# A nanobody against a putative monooxygenase

Target, a putative monooxygenase: MTTQFPRIVHVDDAEPNRRRGGDLRAMLTPTAVGATSGFMGLAIVQPGERIGEHYHPYSEEFVYVVCGDLEVDLDGVPHALGPDQGLMIPVDMRHRFRNVGRTEARMVFHLGPLAPRPDLGHVDTEETPRALPPEHAEVTS

Starting nanobody (VHH): QLQLVESGGGLVQAGGSMRLSCAASRNLDGTSTGWHRQAPGKQRELVAKIFDDDTDYADSVKGRFTISRDNTKNTVYLQMNSLKVEDTAVYYCAALEYGAFNYYWGQGTQVTVSS

Co-folded model of the target and the binder:
């Protein structure tokens, strides 16, 4: 039997995802690193952008703000969220992140446990946010 | 990153059968994969999807189409039996990973069912 050292992932190795707004980089996932309990990544949100409202039917979401001034809307109620603050968002709670500052915001996110399937992992509760590149248009199922 | 290439499409008479293949550039463990189709003038629609042993089918194809996966070949198949003219469409392979948020798409393969 062979033991491999864990793979170290740089944020630049992850594909940007802008479907919900912002620039979401899932870095530590089942497919990237063999994760079994959840996944983790970095959200990068420019001033005036938002990560559109959604919820997770199976996962808790843990976030930690590295930099920038955010507001998080929790079931529609806004809360300030800034550097060195953390938050756990319970299963089924609707949330939206908005960059209300003048500089780029960066936020680590982790979801666990995994949904039974990737397509069950989240439910969008608002329309597609800011423009997506045409070749990345999503088919909802 | 993940690349999907469909094959197996073509012309077939109504009542016939055809198998589509979708070759992936890497292992599909932990990935939800499936087939969508788009007929002229219509929206792209889900046909079938598979994750591990969990499968889903559109009502219009239940009992006629079977999705399967061979992980040793990184390939997903769609067996299409009892084909109807209304099954005519471009068929696209699609995949979704945890954390990806967008489907990966193949370029599609044409299926034409003649009466």
């Amino acid at each position: 039997m062979t033991t491999q050292f864990p793979r170290i992932v740089h944020v630049d190795d992850a594909e940007p995802n802008r479907r919900r707004g912002g620039d979401l980089r899932a870095m530590l996932t089942p497919t990237a690193v063999g994760a079994t309990s959840g996944f983790m990544g970095l959200a990068i949100v420019q001033p005036g952008e938002r990560i559109g409202e959604h919820y997770h039917p199976y996962s808790e979401e843990f976030v930690y703000v590295v930099c920038g001034d955010l507001e998080v809307d929790l079931d529609g109620v806004p809360h300030a969220l800034g550097p060195d603050q953390g938050l756990m968002i319970p299963v089924d709670m609707r949330h939206r992140f908005r960059n209300v500052g003048r500089t780029e915001a960066r936020m680590v996110f982790h979801l666990g446990p995994l949904a039974p399937r990737p397509d069950l992992g989240h439910v969008d509760t608002e329309e597609t946010p800011r423009a997506l590149p045409p070749e990345h248009a999503e088919v909802t199922s | 990153q993940l690349q999907l290439v469909e094959s197996g499409g073509g012309l077939v008479q109504a009542g016939g059968s055809m198998r589509l293949s979708c070759a992936a550039s890497r292992n599909l463990d932990g990935t939800s994969t499936g087939w969508h189709r788009q007929a002229p003038g219509k929206q792209r629609e889900l046909v079938a999807k598979i994750f591990d042993d969990d499968t889903d089918y559109a009502d219009s194809v239940k009992g006629r189409f079977t999705i399967s996966r061979d992980n040793t070949k990184n390939t997903v198949y769609l067996q299409m039996n009892s084909l109807k003219v209304e099954d005519t469409a471009v068929y696209y392979c699609a995949a979704l990973e945890y954390g990806a948020f967008n489907y990966y798409w193949g370029q599609g393969t044409q299926v034409t069912v003649s009466s």

The site combines a polar target loop (E15, N17, R19, R20), a patch around A26, P30, T31 and F39, and a loop and helix stretch from L114 to H122. Both chains are numbered sequentially, without an antibody scheme. All structures here are computed models, and the outcomes are predictions drawn from them, not measurements.

Each trial makes substitutions in the reference, the best binder so far, initially the starting nanobody.

## CDR3 and its neighbours in CDR1

Problem 1. Does the E97->T variant bind better or worse than the reference?

Solution. Neither; predicted binding is about the same, and the reference stays. Both side chains at this CDR3 position rest against target T31, so the charge seems dispensable.

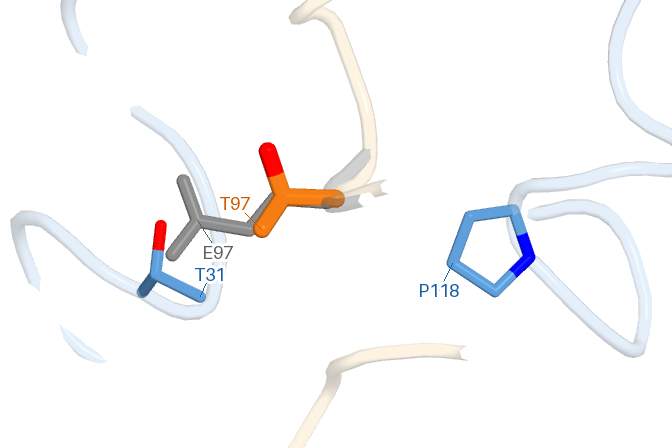
E97->T beside target T31 and P118, with the old side chain gray, the new one orange and target residues blue. Only one of the repeated predictions is pictured each time, with dashes for its possible hydrogen bonds; the discussion ignores those that don't recur across predictions.

Problem 2. What is the expected effect of F101->Y/Y103->F in CDR3?

Solution. It is expected to diminish binding greatly. Binder F101 lies against target N17, R20 and L24, while binder Y103 only grazes the target. The variant cannot be placed reliably, so its contacts offer no explanation.

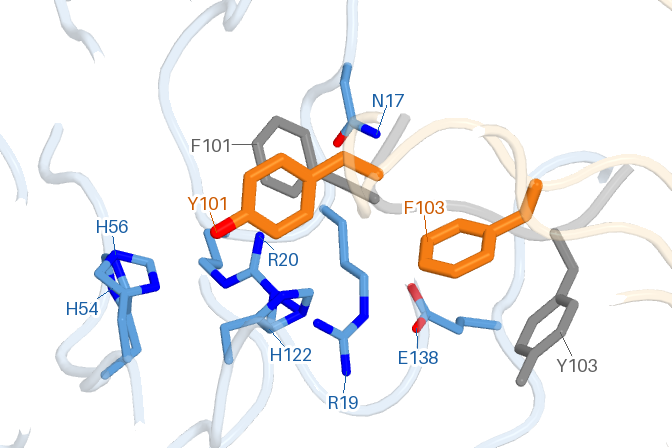
F101->Y/Y103->F laid onto the earlier pose, near target N17, R19, R20 and H122.

Problem 3. Would you expect G99->F to loosen the binder's hold?

Solution. Yes, the modelled hold loosens. This CDR3 glycine skims target A26 and F39. Phenylalanine reaches target L24, F39 and F109, but the pose shifts, suggesting that the ring fits only by displacing the binder.

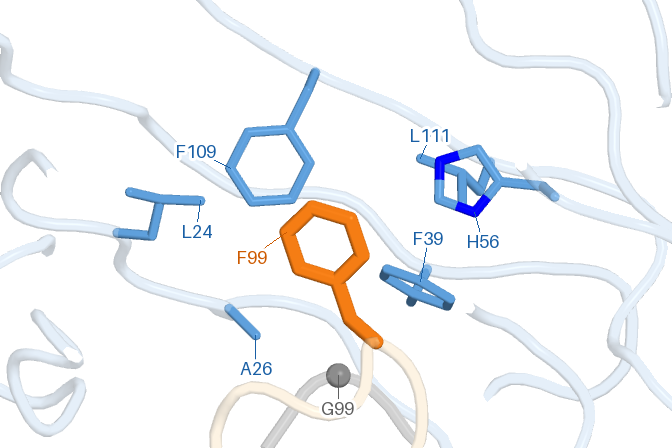
G99->F among target L24, A26, F39 and F109.

Problem 4. Is there any binding penalty from F101->Q?

Solution. None is predicted, and no bonus either, so binder F101 stays. Glutamine gives up target L24 but hydrogen bonds with target R19, R20 and H122. Polar bonds may make up for the lost hydrophobic contact.

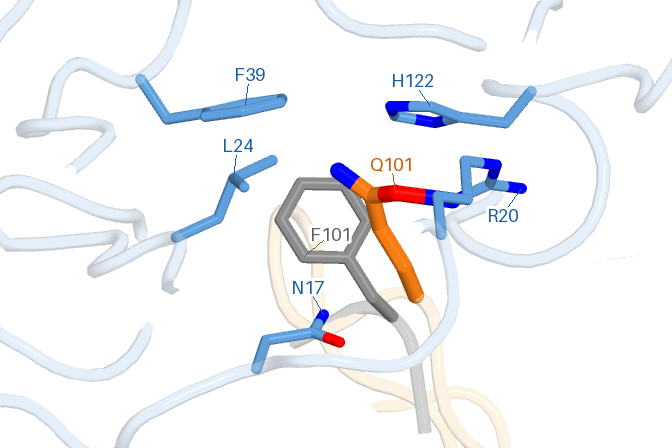
F101->Q near target N17, R20, L24 and H122.

Problem 5. Does T31->Y/Y104->K make a better or worse binder?

Solution. Better; predicted binding improves, and this becomes the reference. In CDR1, binder Y31 packs against target T31, which the threonine hardly reached. In CDR3, lysine turns a hydrogen bond with the acidic target E15 into a salt bridge. Binder K49 also gains packing with target D119, and binder N102 a hydrogen bond to target N17. Either substitution could be responsible.

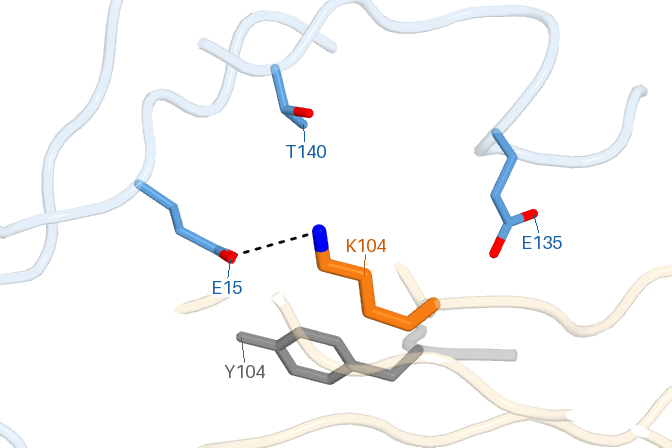
Y104->K with target E15, E135 and T140.

Problem 6. How is G30->N/L96->D expected to affect binding?

Solution. It is expected to have essentially no effect and is not kept. Binder N30 in CDR1 picks up target P30, while binder D96 in CDR3 keeps target P118 but loses leucine's contact with target D119. A gain and a loss may cancel.

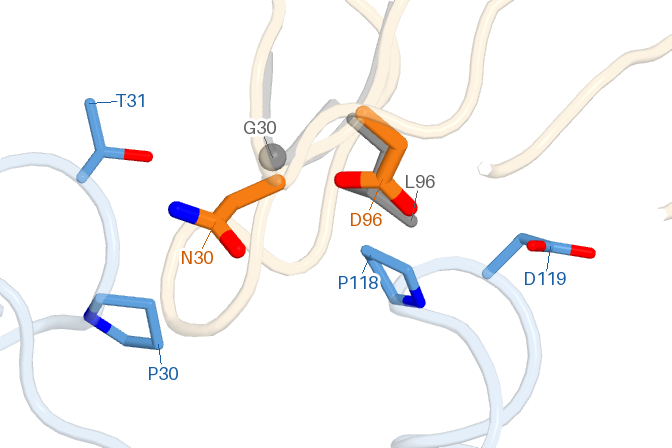
G30->N/L96->D near target P30, T31, P118 and D119.

Problem 7. Would S32->H/F101->E loosen the hold on the target?

Solution. Yes, it is predicted to loosen. Histidine in CDR1 still touches target P118 and D119 but lacks serine's hydrogen bond to the latter. Glutamate forms a salt bridge with target R20 but leaves target L24, and the binder K49 and N102 contacts gained in trial 5 disappear. A new charge pair evidently guarantees no net gain.

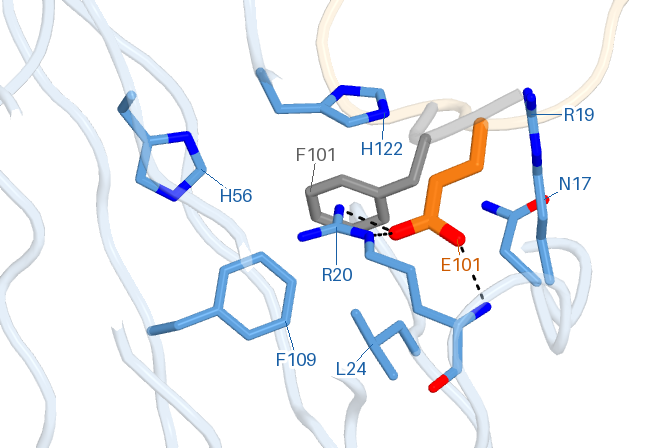
F101->E near target R19, R20, L24 and H122.

## CDR2 and CDR3 around target R117 and P118

Problem 8. Does F51->W carry a binding penalty?

Solution. No penalty is predicted, nor any bonus. Both rings at this CDR2 position cover target R117 and P118. Tryptophan adds a hydrogen bond to the backbone of target P116 without evident benefit, so phenylalanine stays.

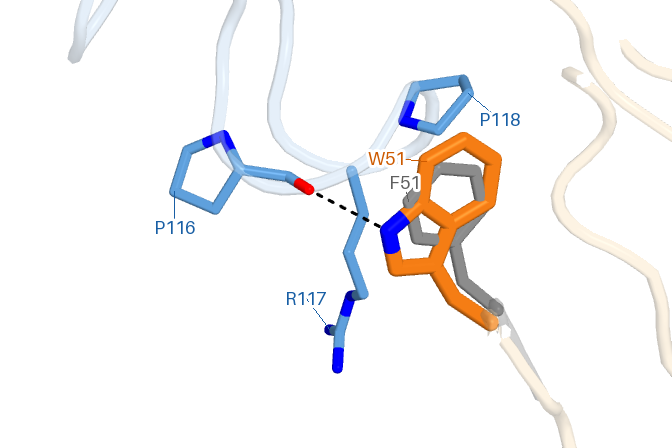
F51->W beside target P116, R117 and P118.

Problem 9. Is binding better or worse with F51->Y/K104->Y?

Solution. Neither; it is computed to be about the same, and the reference stands. Binder Y51 packs as phenylalanine does, and binder Y104 returns to a hydrogen bond with target E15. This hints that binder Y31 matters more than the salt bridge in trial 5, though neither is tested alone.

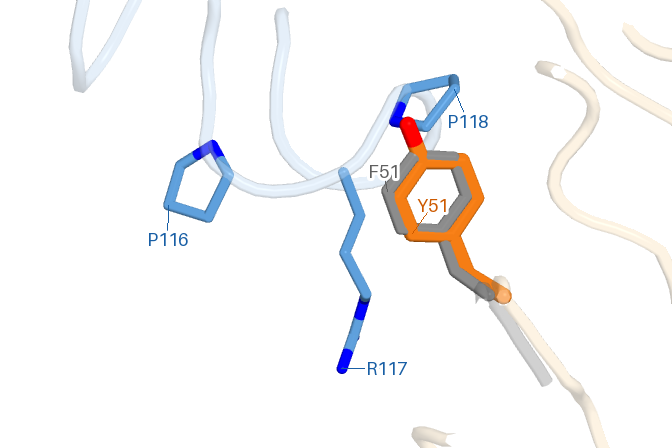
F51->Y beside target P116, R117 and P118.

Problem 10. What effect should Y98->M/F101->N have?

Solution. It is expected to diminish binding sharply. Binder Y98 in CDR3 nestles against target P30, L114, R117 and P118 and hydrogen bonds to the backbone of target A115 and P116. Methionine keeps the packing partners but loses those bonds. Asparagine bonds with target R19 and R20 while leaving target L24 and H122. Since glutamine is tolerated there, losing the tyrosine is the likelier cause.

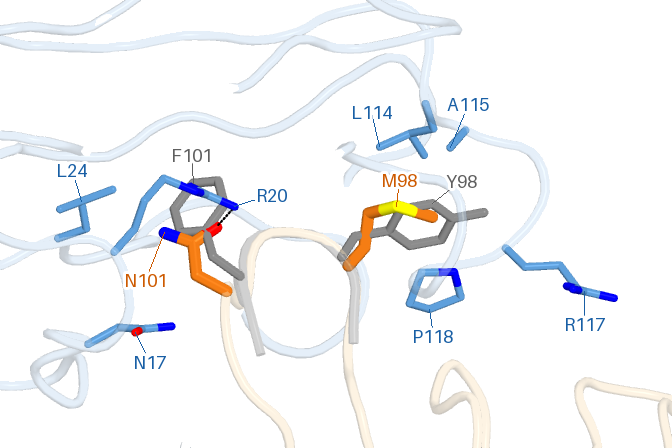
Y98->M/F101->N with target R20, L24, L114, A115, R117 and P118.

## The CDR3 tip and the target's polar loop

Problem 11. Would you expect G99->S to weaken the grip?

Solution. Yes, the predicted grip weakens. Serine only brushes target A26, T29 and F39, so contacts do not explain the drop. With phenylalanine also unfavorable, the loop may need a backbone shape that glycine adopts most easily.

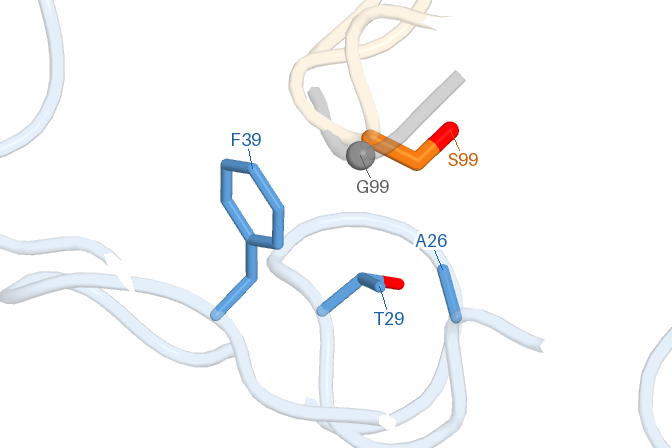
G99->S near target A26, T29 and F39.

Problem 12. Any binding penalty from N102->F?

Solution. None is predicted, and no bonus, so asparagine stays. Phenylalanine at this CDR3 position still leans on target R19 but loses the hydrogen bond to target N17, which appears nonessential.

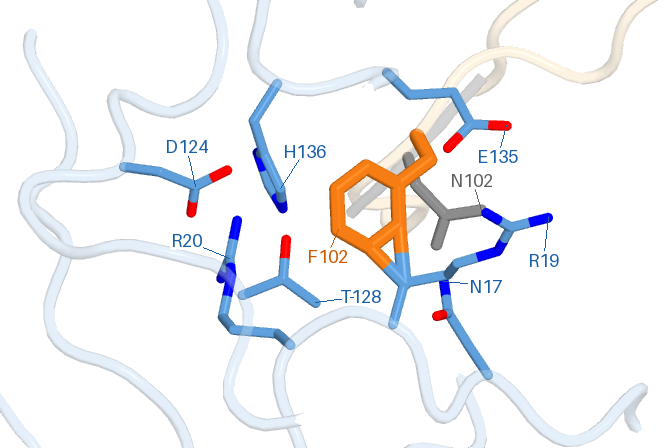
N102->F near target N17, R19 and R20.

Problem 13. Does the A100->P variant bind better or worse than the reference?

Solution. Better; predicted binding improves, and the substitution is carried forward. Alanine scarcely meets target N17, whereas proline sits against target A26 and its backbone hydrogen bonds to target N17 and R20. Binder F101 gains target P118 and G121, and binder R26 bonds to the backbone of target T31, although binder S32 loses its bond to target D119. Proline's rigid ring may hold CDR3 in a shape that suits the site.

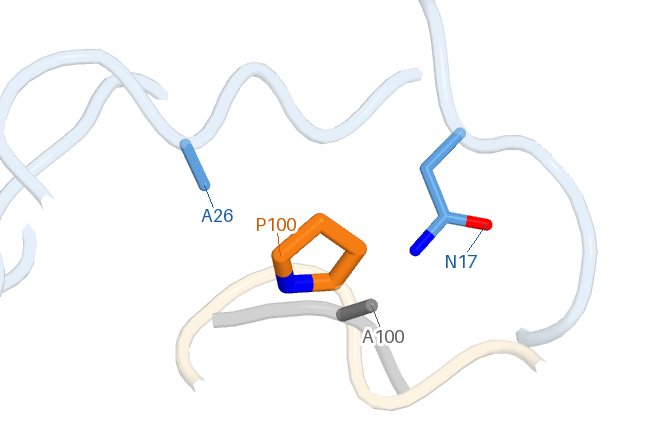
A100->P with target N17 and A26.

## CDR1 at target P118 and D119

Problem 14. What is the expected effect of S32->L?

Solution. It is expected to enhance binding, giving a new reference. Serine now touches only target P118, while leucine spans target P118 and D119. With no hydrogen bond left to sacrifice, a larger nonpolar side chain probably fills the space better, even though binder K49 and D54 lose some packing.

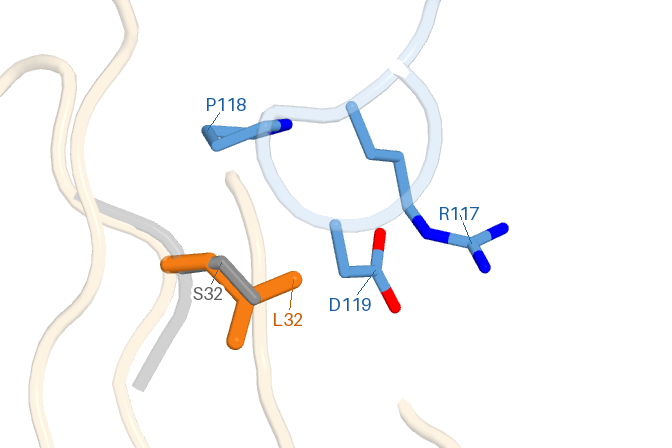
S32->L beside target R117, P118 and D119.

Problem 15. Would L32->Y/F51->Y loosen the binder's hold?

Solution. Yes, the modelled hold loosens. Both tyrosines keep the earlier contacts, and binder Y32 adds target R117, so no lost contact accounts for it. Because F51->Y is tolerated in trial 9, a poorly fitting ring at binder position 32 is a plausible but unproven cause.

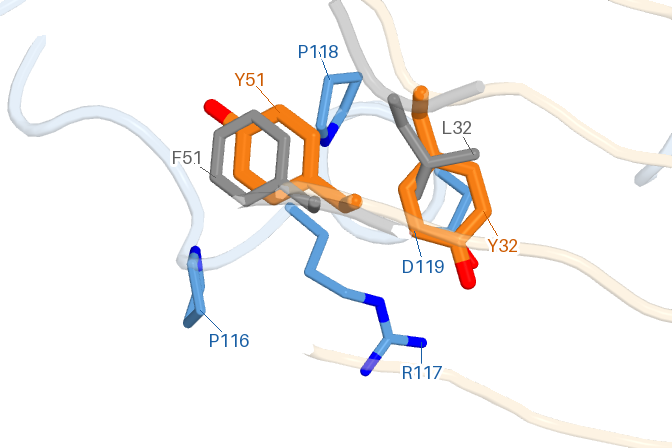
L32->Y/F51->Y with target P116, R117, P118 and D119.

## CDR3 around target F39

Problem 16. Is there a penalty for F101->T?

Solution. None is predicted, and no bonus either; the reference is unchanged. Threonine gives up the ring's packing with target F39, P118, G121 and H122, and the backbone hydrogen bond moves from target R20 to N17. Binder P100 picks up target L24, F39 and F109, which may compensate.

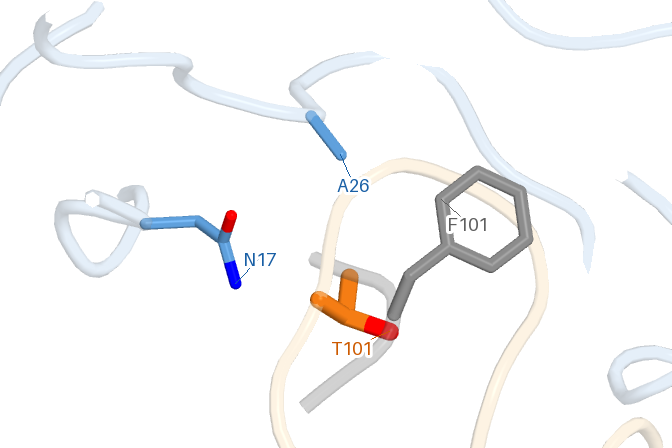
F101->T near target N17 and A26, with the old binder laid onto the new pose.

Problem 17. Does Y98->I bind better or worse than the reference?

Solution. Far worse; predicted binding drops steeply. Isoleucine keeps target P30, R117 and P118 but loses target F39, L114 and A115, along with the hydrogen bonds to the target backbone from A115 to R117. Binder F101 loses contacts too. This lone substitution supports the reading of trial 10: the pocket seems to need tyrosine's combination of reach, flat surface and hydrogen bonding.

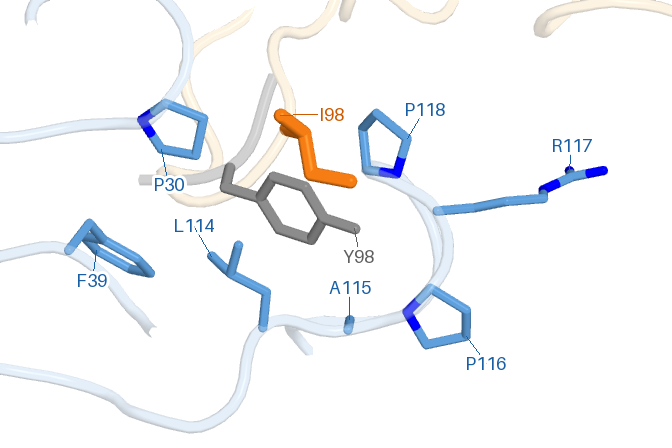
Y98->I among target P30, F39 and L114 through P118.

Problem 18. What should D29->L/G99->Y do to binding?

Solution. It is expected to diminish binding. Binder position 29 in CDR1 remains at the fringe. Tyrosine reaches target L24, A26, F39 and F109, but binder Y98 loses its bond to target R117 and binder P100 leaves target A26. The result fits the other glycine replacements, though the leucine's share is unknown.

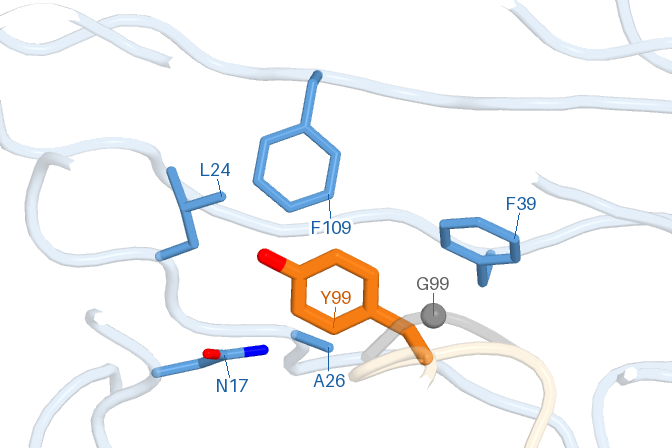
G99->Y among target L24, A26, F39 and F109.

## The whole interface

The best design carries T31->Y/S32->L/A100->P/Y104->K and is predicted to bind far better than the start, in a confidently modelled complex.

Its sequence: QLQLVESGGGLVQAGGSMRLSCAASRNLDGYLTGWHRQAPGKQRELVAKIFDDDTDYADSVKGRFTISRDNTKNTVYLQMNSLKVEDTAVYYCAALEYGPFNYKWGQGTQVTVSS

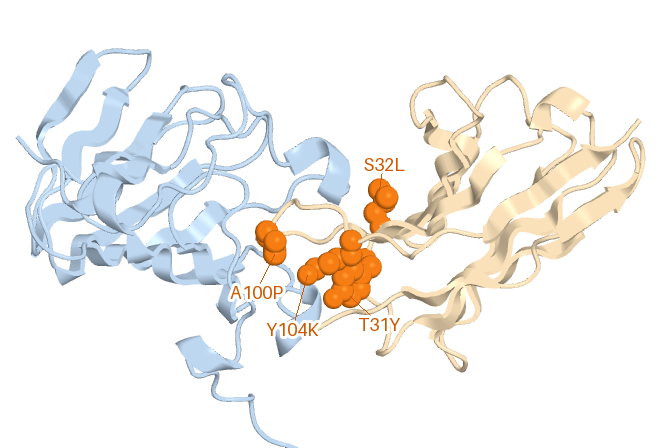
The final complex, with the target pale blue, the binder pale orange and side chains that differ from the start as orange spheres.

The predictions favor a CDR3 built around Y98, which packs between target P30, F39 and the L114 to P118 stretch while bonding to that stretch's backbone. Next to it they favor glycine at binder position 99 and proline at 100. In CDR1 they favor leucine at 32, over target P118 and D119. Binder Y31 against target T31 and binder K104 opposite target E15 are favored as a pair, though tyrosine also seems to serve at 104.

There is more freedom at binder positions 97 and 102, and among aromatic rings at 51. Position 101 accepts phenylalanine, glutamine or threonine. The predictions argue against aliphatic replacements for Y98, any side chain at 99, the F101->Y/Y103->F pair and, less certainly, aromatic rings at 32.